The target is a PqqD family protein from Nocardioides, or possibly one domain of it: MTDSGSSAAGVEPDDRAGAGGPADAGTAVWRRATSTAYVESADESDQRVVVLDLDHLELPPYVFEGSAAQIWGCIDGDRTVAEIVHDLAEAFEVPDDVVGPDVREFVDRLRDLGLIVADDVS

The starting binder is a 122-residue nanobody: QVQLQESGGGLVQAGGSLRLSCAAAGRTSSLAKFGWFRQAPGKEREFVGTMYTFLDKAYYADSVKGRFIISRDNAKNTVYLQMNSLKPEDTAVYYCAAAPPVPIDEEPEFYWGQGTQVTVSS

The two are predicted to dock like this:
């Protein structure tokens, strides 16, 4: 095994992967991949999650803080991205379009890393 | 801001055992991962095994499973590699590595020890 550490965003968007599939990040219901392990901060004021990708043990785990940790907490297998956006916007007392772009971008990043997967529940 | 010091290397007969130590000093509370890597002459450095500070579990490369055991002494900030049933192909420089968790958009940062030689004679 090499220690290349090449966890950089080398995953290319695939135009064909987006066509006609239920994997569209905007309409899918998302859950955490079974290949992940995570630990949340015991201090609720800290809002921190450490996430390990068990498929890439050569890499360090990820840390999510603040809103990233909150988005991770919403990925429960029961919500679409639109529902996550709405729930967080309501919690932050802002309109959905204020938080929507950041939520979608983060979800896309998690999908590209393989840390979340779409469920075919709709 | 983390220094790692390996010890315990040496010459051993095939079938024998050695225990390597890796003492960590500095800002060790930020570390999420400890790992062991090795590099044989003329070969790329290869992953041996890892342990995460937030899990009670170690993970190993297939070539060493069942023979090598990683353990940690939290009080001493020390990680151990118990190497049993050593074979000549285990001959290599062994490196301790440690890493903090990494934010999703940043590159991993590893701290490395200087290495300790293990030589397994037939």
């Amino acid at each position: 095994m090499t220690d290349s550490g090449s966890s950089a965003a080398g995953v290319e968007p695939d135009d064909r992967a987006g066509a006609g599939g239920p994997a569209d990040a905007g309409t899918a219901v998302w859950r955490r991949a079974t290949s992940t392990a995570y630990v949340e901060s015991a201090d609720e004021s800290d809002q921190r999650v450490v996430v390990l990708d068990l498929d890439h043990l050569e890499l360090p785990p990820y840390v999510f803080e603040g809103s990233a940790a909150q988005i991770w907490g919403c990925i429960d297998g029961d919500r679409t991205v639109a529902e996550i956006v709405h729930d967080l916007a309501e919690a932050f007392e802002v309109p959905d379009d204020v938080v929507g772009p950041d939520v979608r971008e983060f979800v896309d990043r998690l999908r590209d890393l393989g840390l979340i997967v779409a469920d075919d529940v709709s | 801001q983390v220094q790692l010091q390996e010890s315990g290397g040496g010459l051993v007969q095939a079938g024998g055992s050695l225990r390597l130590s890796c003492a960590a000093a500095g800002r060790t509370s930020s570390l999420a991962k400890f790992g062991w890597f090795r590099q044989a002459p003329g070969k790329e450095r290869e992953f041996v095994g890892t342990m995460y500070t937030f899990l009670d579990k170690a993970y190993y490369a297939d070539s060493v499973k069942g023979r090598f055991i990683i353990s940690r002494d939290n009080a001493k900030n020390t990680v151990y590699l118990q190497m049993n049933s050593l074979k000549p192909e285990d001959t290599a420089v062994y490196y301790c590595a440690a890493a903090p968790p990494v934010p999703i958009d940043e590159e991993p940062e590893f701290y490395w020890g200087q290495g300790t030689q293990v030589t397994v004679s037939s």

The site is a largely hydrophobic surface made of strands, a loop and part of a helix. The nanobody's CDR1 meets the target's loop from L57 to P61, while CDR2 covers the target's V39, V50, L52, L54 and L57. CDR3 runs along the target's P60 to F64 and reaches its helix at F106, R109 and L113. Residues are numbered sequentially along each chain, without an antibody numbering scheme.

All structures and outcomes here are computed predictions, not laboratory measurements. Each mutant is built on and compared with the template, meaning the best design so far.

## Mutant 1: K33N

K33N, in CDR1, comes out ahead in the prediction. The binder's lysine lies against the target's L59 and hydrogen bonds to the backbone of L57 and L59. Asparagine gives that up and only grazes the target's P60 and P61, so the contacts do not explain the gain. A long, charged side chain may be costly to confine against this loop. K33N enters the template.

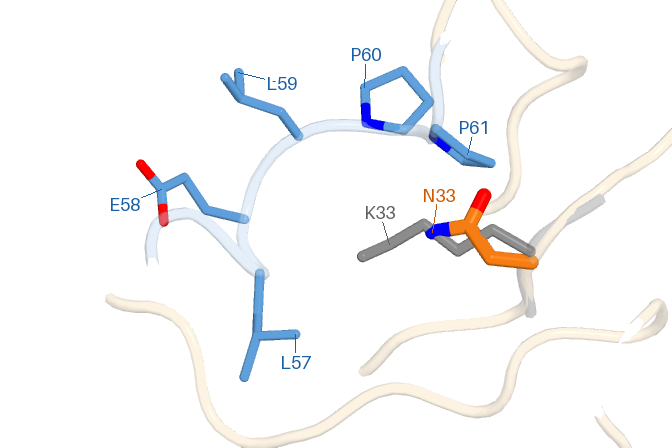
K33N beside the target's L57 to P61, with the old side chain in gray, the new one in orange and target residues in blue. Each close-up shows one of several predicted models, with close polar atoms joined by dashes; the text counts only contacts that most of the models share.

## Mutant 2: P101F and F110W

Together, P101F and F110W in CDR3 are predicted to be severely damaging. In the template, the binder's P101 rests on the target's P61 and V63, and its F110 on the target's L59 and P60. The mutant has no reliable modelled pose, so its contacts cannot be read. Both side chains grow and may crowd the interface, but either could be responsible. Neither is kept.

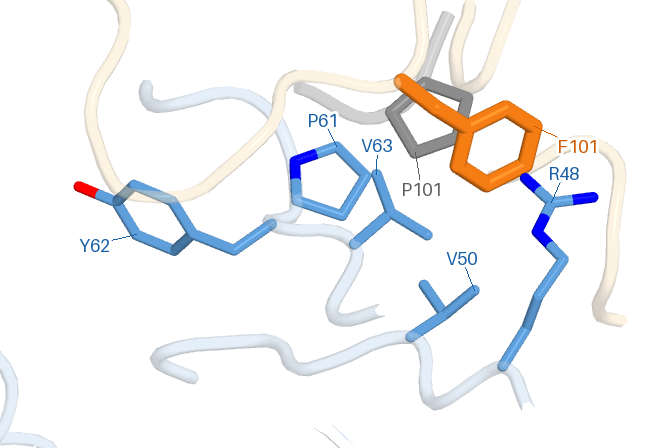
P101F with the target's R48, V50, P61, Y62 and V63.

## Mutant 3: V102A and I104Y

With V102A and I104Y, predicted affinity falls sharply. The binder's V102 forms backbone hydrogen bonds with the target's P61 and V63, and alanine keeps only the one to P61. The binder's I104 nestles among the target's Y62, F64, F106 and L113. Tyrosine gains a backbone hydrogen bond to the target's R109 but loses Y62 and L113.

Nearby, the binder's P101 and P103 also lose contacts. CDR3 appears less well seated, though the blame cannot be divided between the changes. Both are dropped.

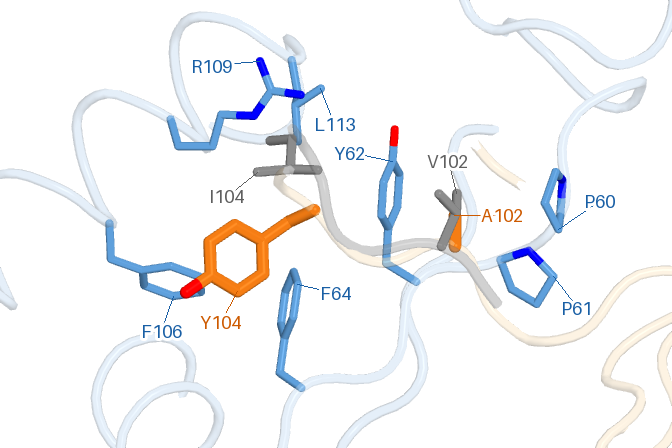
V102A and I104Y near the target's P60 to Y62, F64, F106, R109 and L113, with the old binder laid onto the new pose.

## Mutant 4: V102Y

V102Y is superior by the score. Tyrosine preserves valine's backbone hydrogen bonds and its contact with the target's Y62, and also lies against P60 and P61. The binder's I104 gains a backbone hydrogen bond to the target's R109. Aromatic rings pair well with prolines, so the likely benefit is better coverage of this loop with the backbone pairing intact. V102Y joins the template.

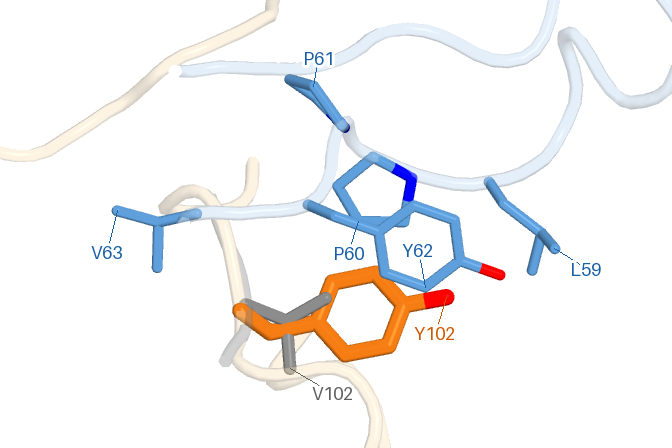
V102Y alongside the target's L59 to V63.

## Mutant 5: L55W

L55W, in CDR2, leaves predicted affinity about level. Leucine only brushes the target's V39 and L52, whereas tryptophan spreads over A37, Y38, V39, V50 and L52. Meanwhile, the binder's neighboring F54 loses touch with the target's V39 and P61. The new packing may simply replace some of the old, and the template stays as it is.

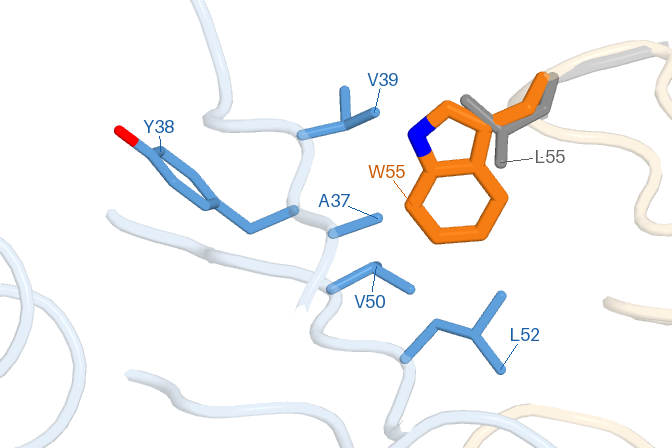
L55W with the target's A37 to V39, V50 and L52, with the old binder laid onto the new pose.

## Mutant 6: P101A

P101A is predicted to be tolerated, with no clear gain. Alanine touches the target's P61 and V63 just as proline does. A small nonpolar side chain seems sufficient here, even without proline's rigidity. The template retains P101.

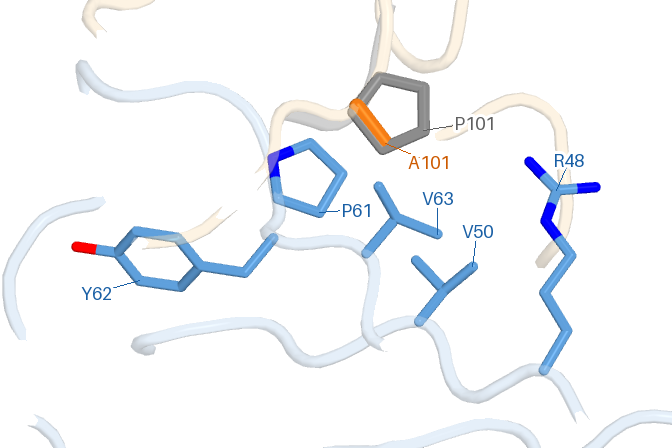
P101A among the target's R48, V50 and P61 to V63.

## Mutant 7: L55I

L55I makes no appreciable difference to the score. Like leucine, isoleucine only skims the target's V39 and L52, as might be expected from a side chain of the same size and character. The backbone hydrogen bond from the binder's I104 to the target's R109 disappears without an evident penalty. The change is not adopted.

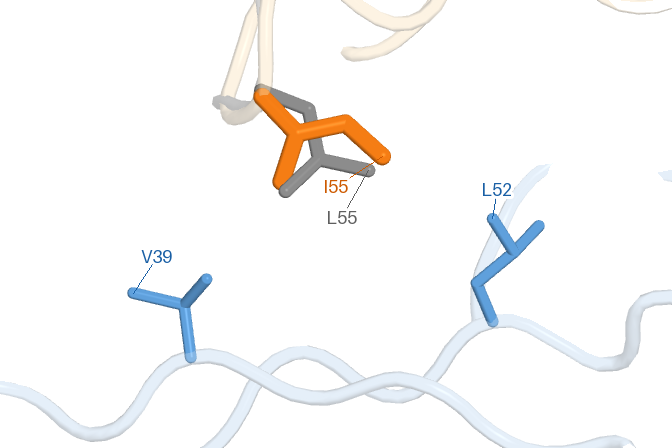
L55I near the target's V39 and L52.

## Mutant 8: Y52I and L55W

Combining Y52I and L55W in CDR2 is expected to help. The binder's Y52 touches the target's L52, L57 and P61 and hydrogen bonds to the L57 backbone. Isoleucine keeps only the contacts with L52 and P61. The binder's W55 covers the target's A37, Y38, V39 and L52, and its Y59 now reaches the target's L52 too.

L55W alone was neutral on this same template, so Y52I makes the difference when tryptophan is present. Whether it would help alone is untested. Perhaps the smaller side chain lets the surrounding aromatics settle better against the target. Both changes enter the template.

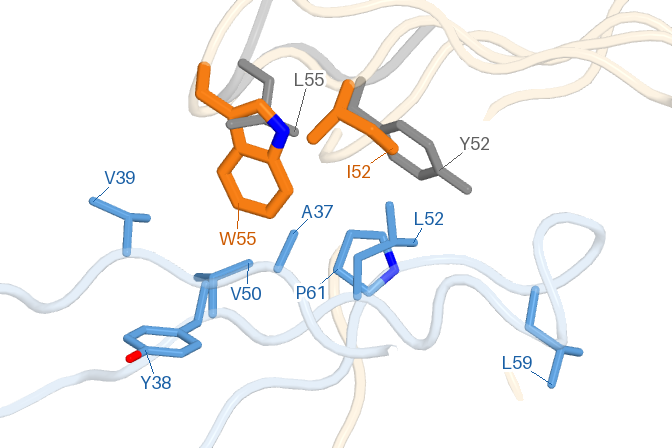
Y52I and L55W facing the target's A37 to V39, V50, L52, L59 and P61.

## Mutant 9: N33D

For N33D, the prediction is essentially unchanged. In the current template, the binder's N33 touches the target's P60, and aspartate touches both P60 and P61. The two side chains have nearly the same shape, and the negative charge brings no apparent benefit or cost. N33 stays.

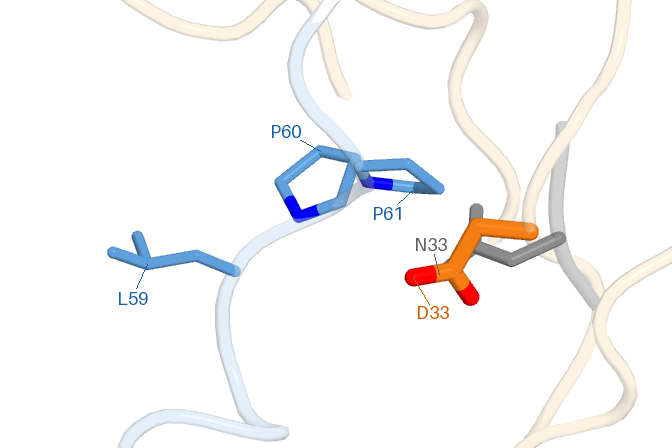
N33D next to the target's L59, P60 and P61.

## Mutant 10: F110L

F110L finishes even with the template in the prediction. Leucine takes over phenylalanine's contact with the target's P60, which suggests that this CDR3 position can supply its hydrophobic surface without an aromatic ring. With nothing gained, F110 remains.

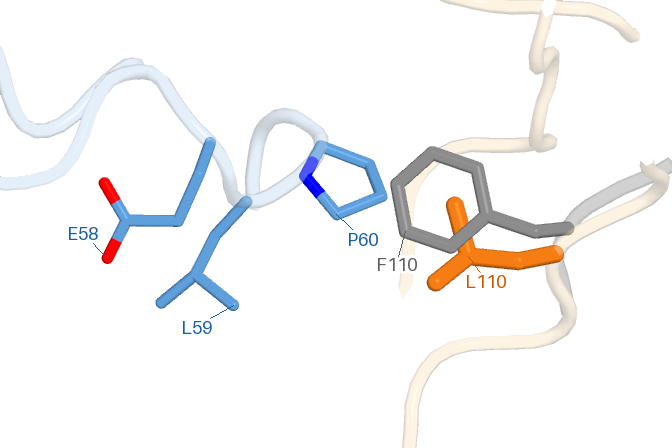
F110L beside the target's E58, L59 and P60.

## Mutant 11: I104M

I104M is expected neither to help nor to hurt. Methionine occupies the same pocket as isoleucine, lined by the target's Y62, F64, F106, R109 and L113, and extends to L110. The backbone hydrogen bond to R109 is lost. The pocket appears to accept either a branched or a flexible hydrophobic side chain, and the template keeps I104.

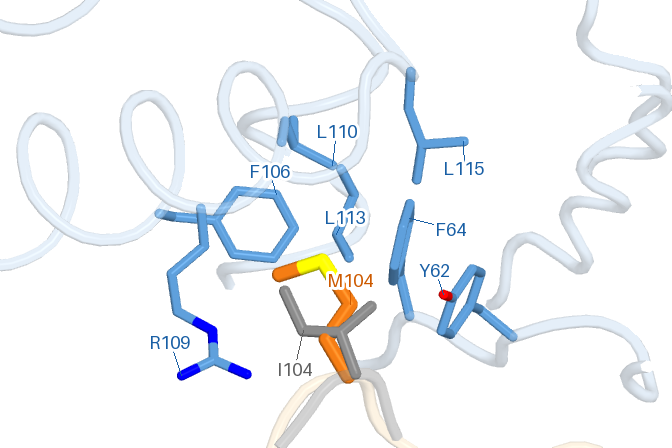
I104M among the target's Y62, F64, F106, R109, L110, L113 and L115.

## Mutant 12: Y102I

Y102I is inferior by the score. Isoleucine retains the backbone hydrogen bonds to the target's P61 and V63 and still touches P60 and Y62, but it no longer packs against P61. The binder's I104 also loses the target's Y62. Since valine likewise trailed tyrosine, the broad ring probably offers coverage that a branched aliphatic side chain cannot. Y102 stays.

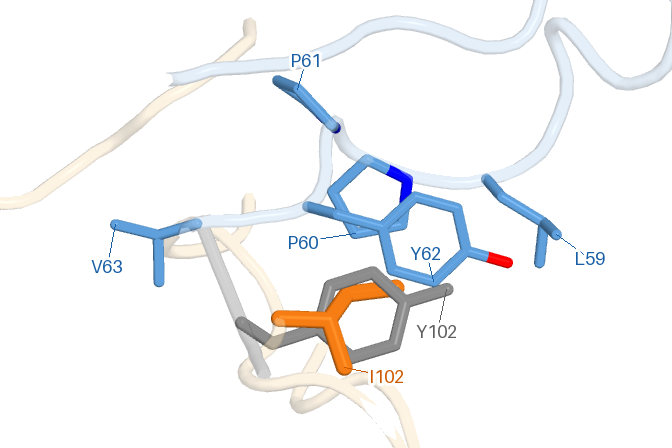
Y102I along the target's L59 to V63.

## Mutant 13: P101A and P103M

The pair P101A and P103M is predicted to be roughly neutral. Alanine keeps the binder's contact with the target's V63 and adds P61. At binder position 103, proline only grazes the target's Y62 and V63, while methionine reaches E65. The binder's I52 and F54 lose the target's P61 and V39, respectively. Neither CDR3 proline seems essential, but neither replacement is carried forward.

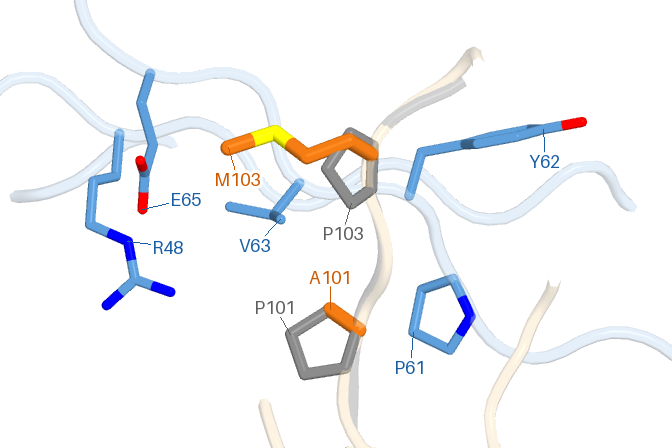
P101A and P103M near the target's R48, P61 to V63 and E65.

## Mutant 14: N33S

Predicted affinity holds steady with N33S. Asparagine's contact with the target's P60 gives way to a faint touch on P60 and P61. Asparagine, aspartate and serine all score alike here, so the earlier gain probably came from removing lysine's length or positive charge. The template is unchanged.

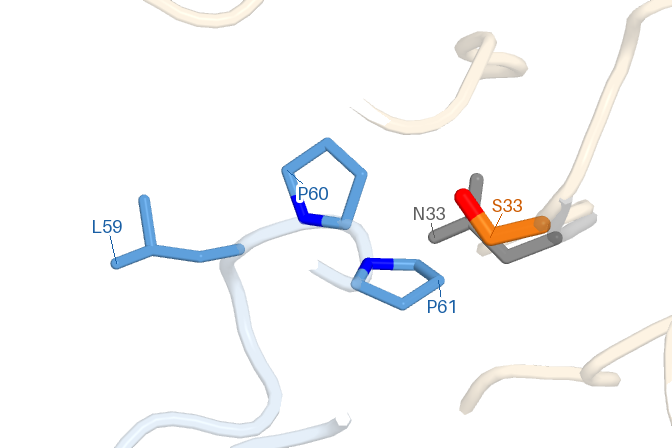
N33S by the target's L59, P60 and P61.

## Mutant 15: F54I

F54I scores about the same as the template. The binder's phenylalanine touches the target's V39 and V50, and isoleucine reaches only V50. With the binder's W55 already covering V39, a smaller hydrophobic side chain may be enough. F54 is retained.

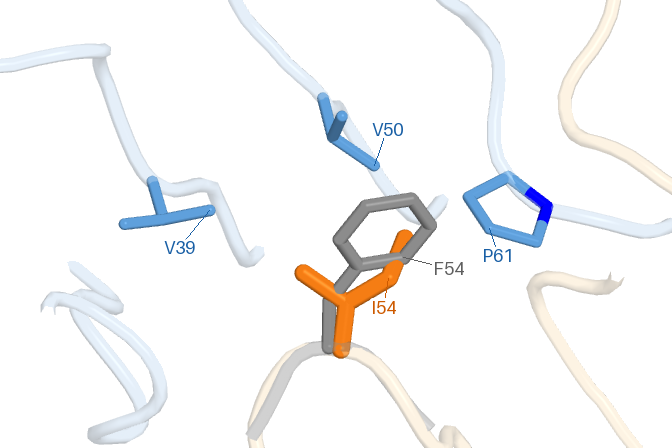
F54I with the target's V39, V50 and P61, with the old binder laid onto the new pose.

## Mutant 16: Y59N

Y59N comes out behind in the prediction. The binder's tyrosine spans the target's L52, L54 and L57, while asparagine reaches only L57. The binder's I52 also loses the target's P61. A short polar side chain is a poor match for a cluster of leucines, and the lost hydrophobic cover is the likely cost. The template keeps Y59.

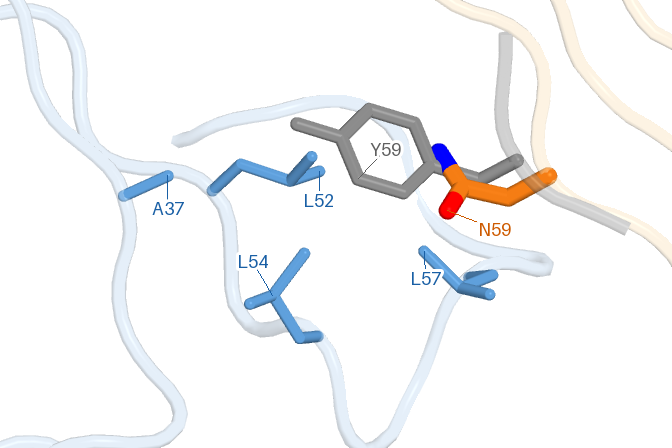
Y59N opposite the target's A37, L52, L54 and L57.

## Mutant 17: Y102P

Y102P is expected to hurt. Proline still touches the target's P60 and Y62, but loses tyrosine's packing against P61 and the backbone hydrogen bonds to P61 and V63. It has no amide hydrogen to donate and restricts the backbone, which plausibly disrupts the pairing. CDR2 contacts shift too, with the binder's W55 leaving the target's A37 and Y38. The change is discarded.

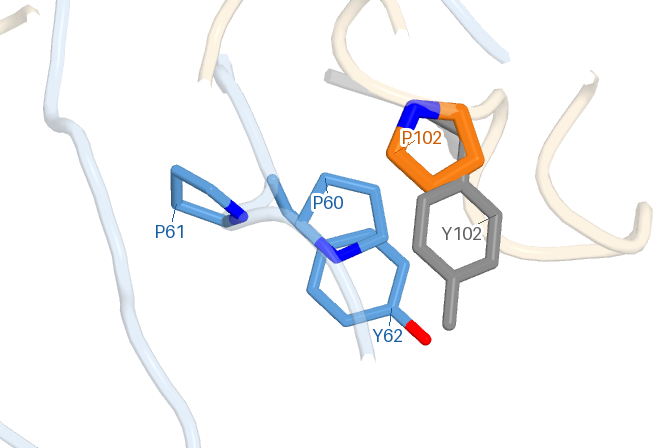
Y102P against the target's P60, P61 and Y62, with the old binder laid onto the new pose.

## Mutant 18: Y59D and F110L

When Y59D and F110L are combined, predicted affinity falls steeply. Aspartate keeps only the target's L57 from the leucine cluster that tyrosine covers, while the binder's L110 maintains the contact with the target's P60. F110L alone was neutral on this template, which points to Y59D, although a joint effect is possible. A charge beside those leucines is probably even less welcome than asparagine. Neither change is kept.

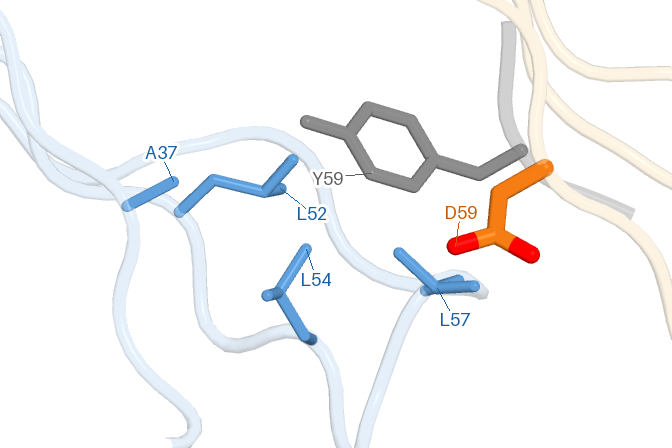
Y59D facing the target's A37, L52, L54 and L57.

## What this target wants

The best design is mutant 8, which carries K33N, Y52I, L55W and V102Y. It is far superior to the start by the score, and its interface is predicted with confidence.

Its sequence is: QVQLQESGGGLVQAGGSLRLSCAAAGRTSSLANFGWFRQAPGKEREFVGTMITFWDKAYYADSVKGRFIISRDNAKNTVYLQMNSLKPEDTAVYYCAAAPPYPIDEEPEFYWGQGTQVTVSS

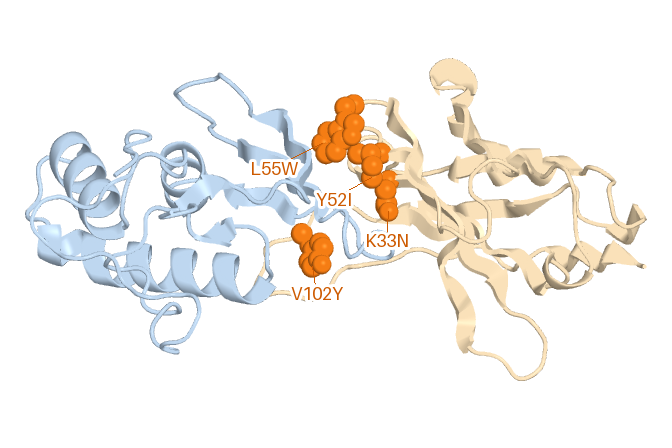
The final complex, with the target in pale blue, the binder in pale orange and side chains that differ from the start as orange spheres.

In CDR3, the predictions favor tyrosine at binder position 102, covering the target's P60 to Y62 while its backbone pairs with P61 and V63. At 104, isoleucine or methionine suits the pocket around the target's F64, F106 and L113. The binder's D105 forms a modelled salt bridge with the target's R109, though its contribution is untested.

In CDR2, they favor tyrosine at 59 over the target's leucine cluster, and isoleucine at 52 combined with tryptophan at 55. CDR1 position 33 does best with a short polar side chain. There is latitude elsewhere in the binder: isoleucine at 54, alanine at 101 and leucine at 110 are each predicted to be tolerated.

The predictions argue against lysine at binder position 33, short polar or charged residues at 59, and proline or branched aliphatic residues at 102. They also disfavor enlarging 101 and 110 together, and pairing alanine at 102 with tyrosine at 104. Overall, they favor well-fitted hydrophobic cover on the target's leucines and prolines, with the CDR3 backbone pairing preserved.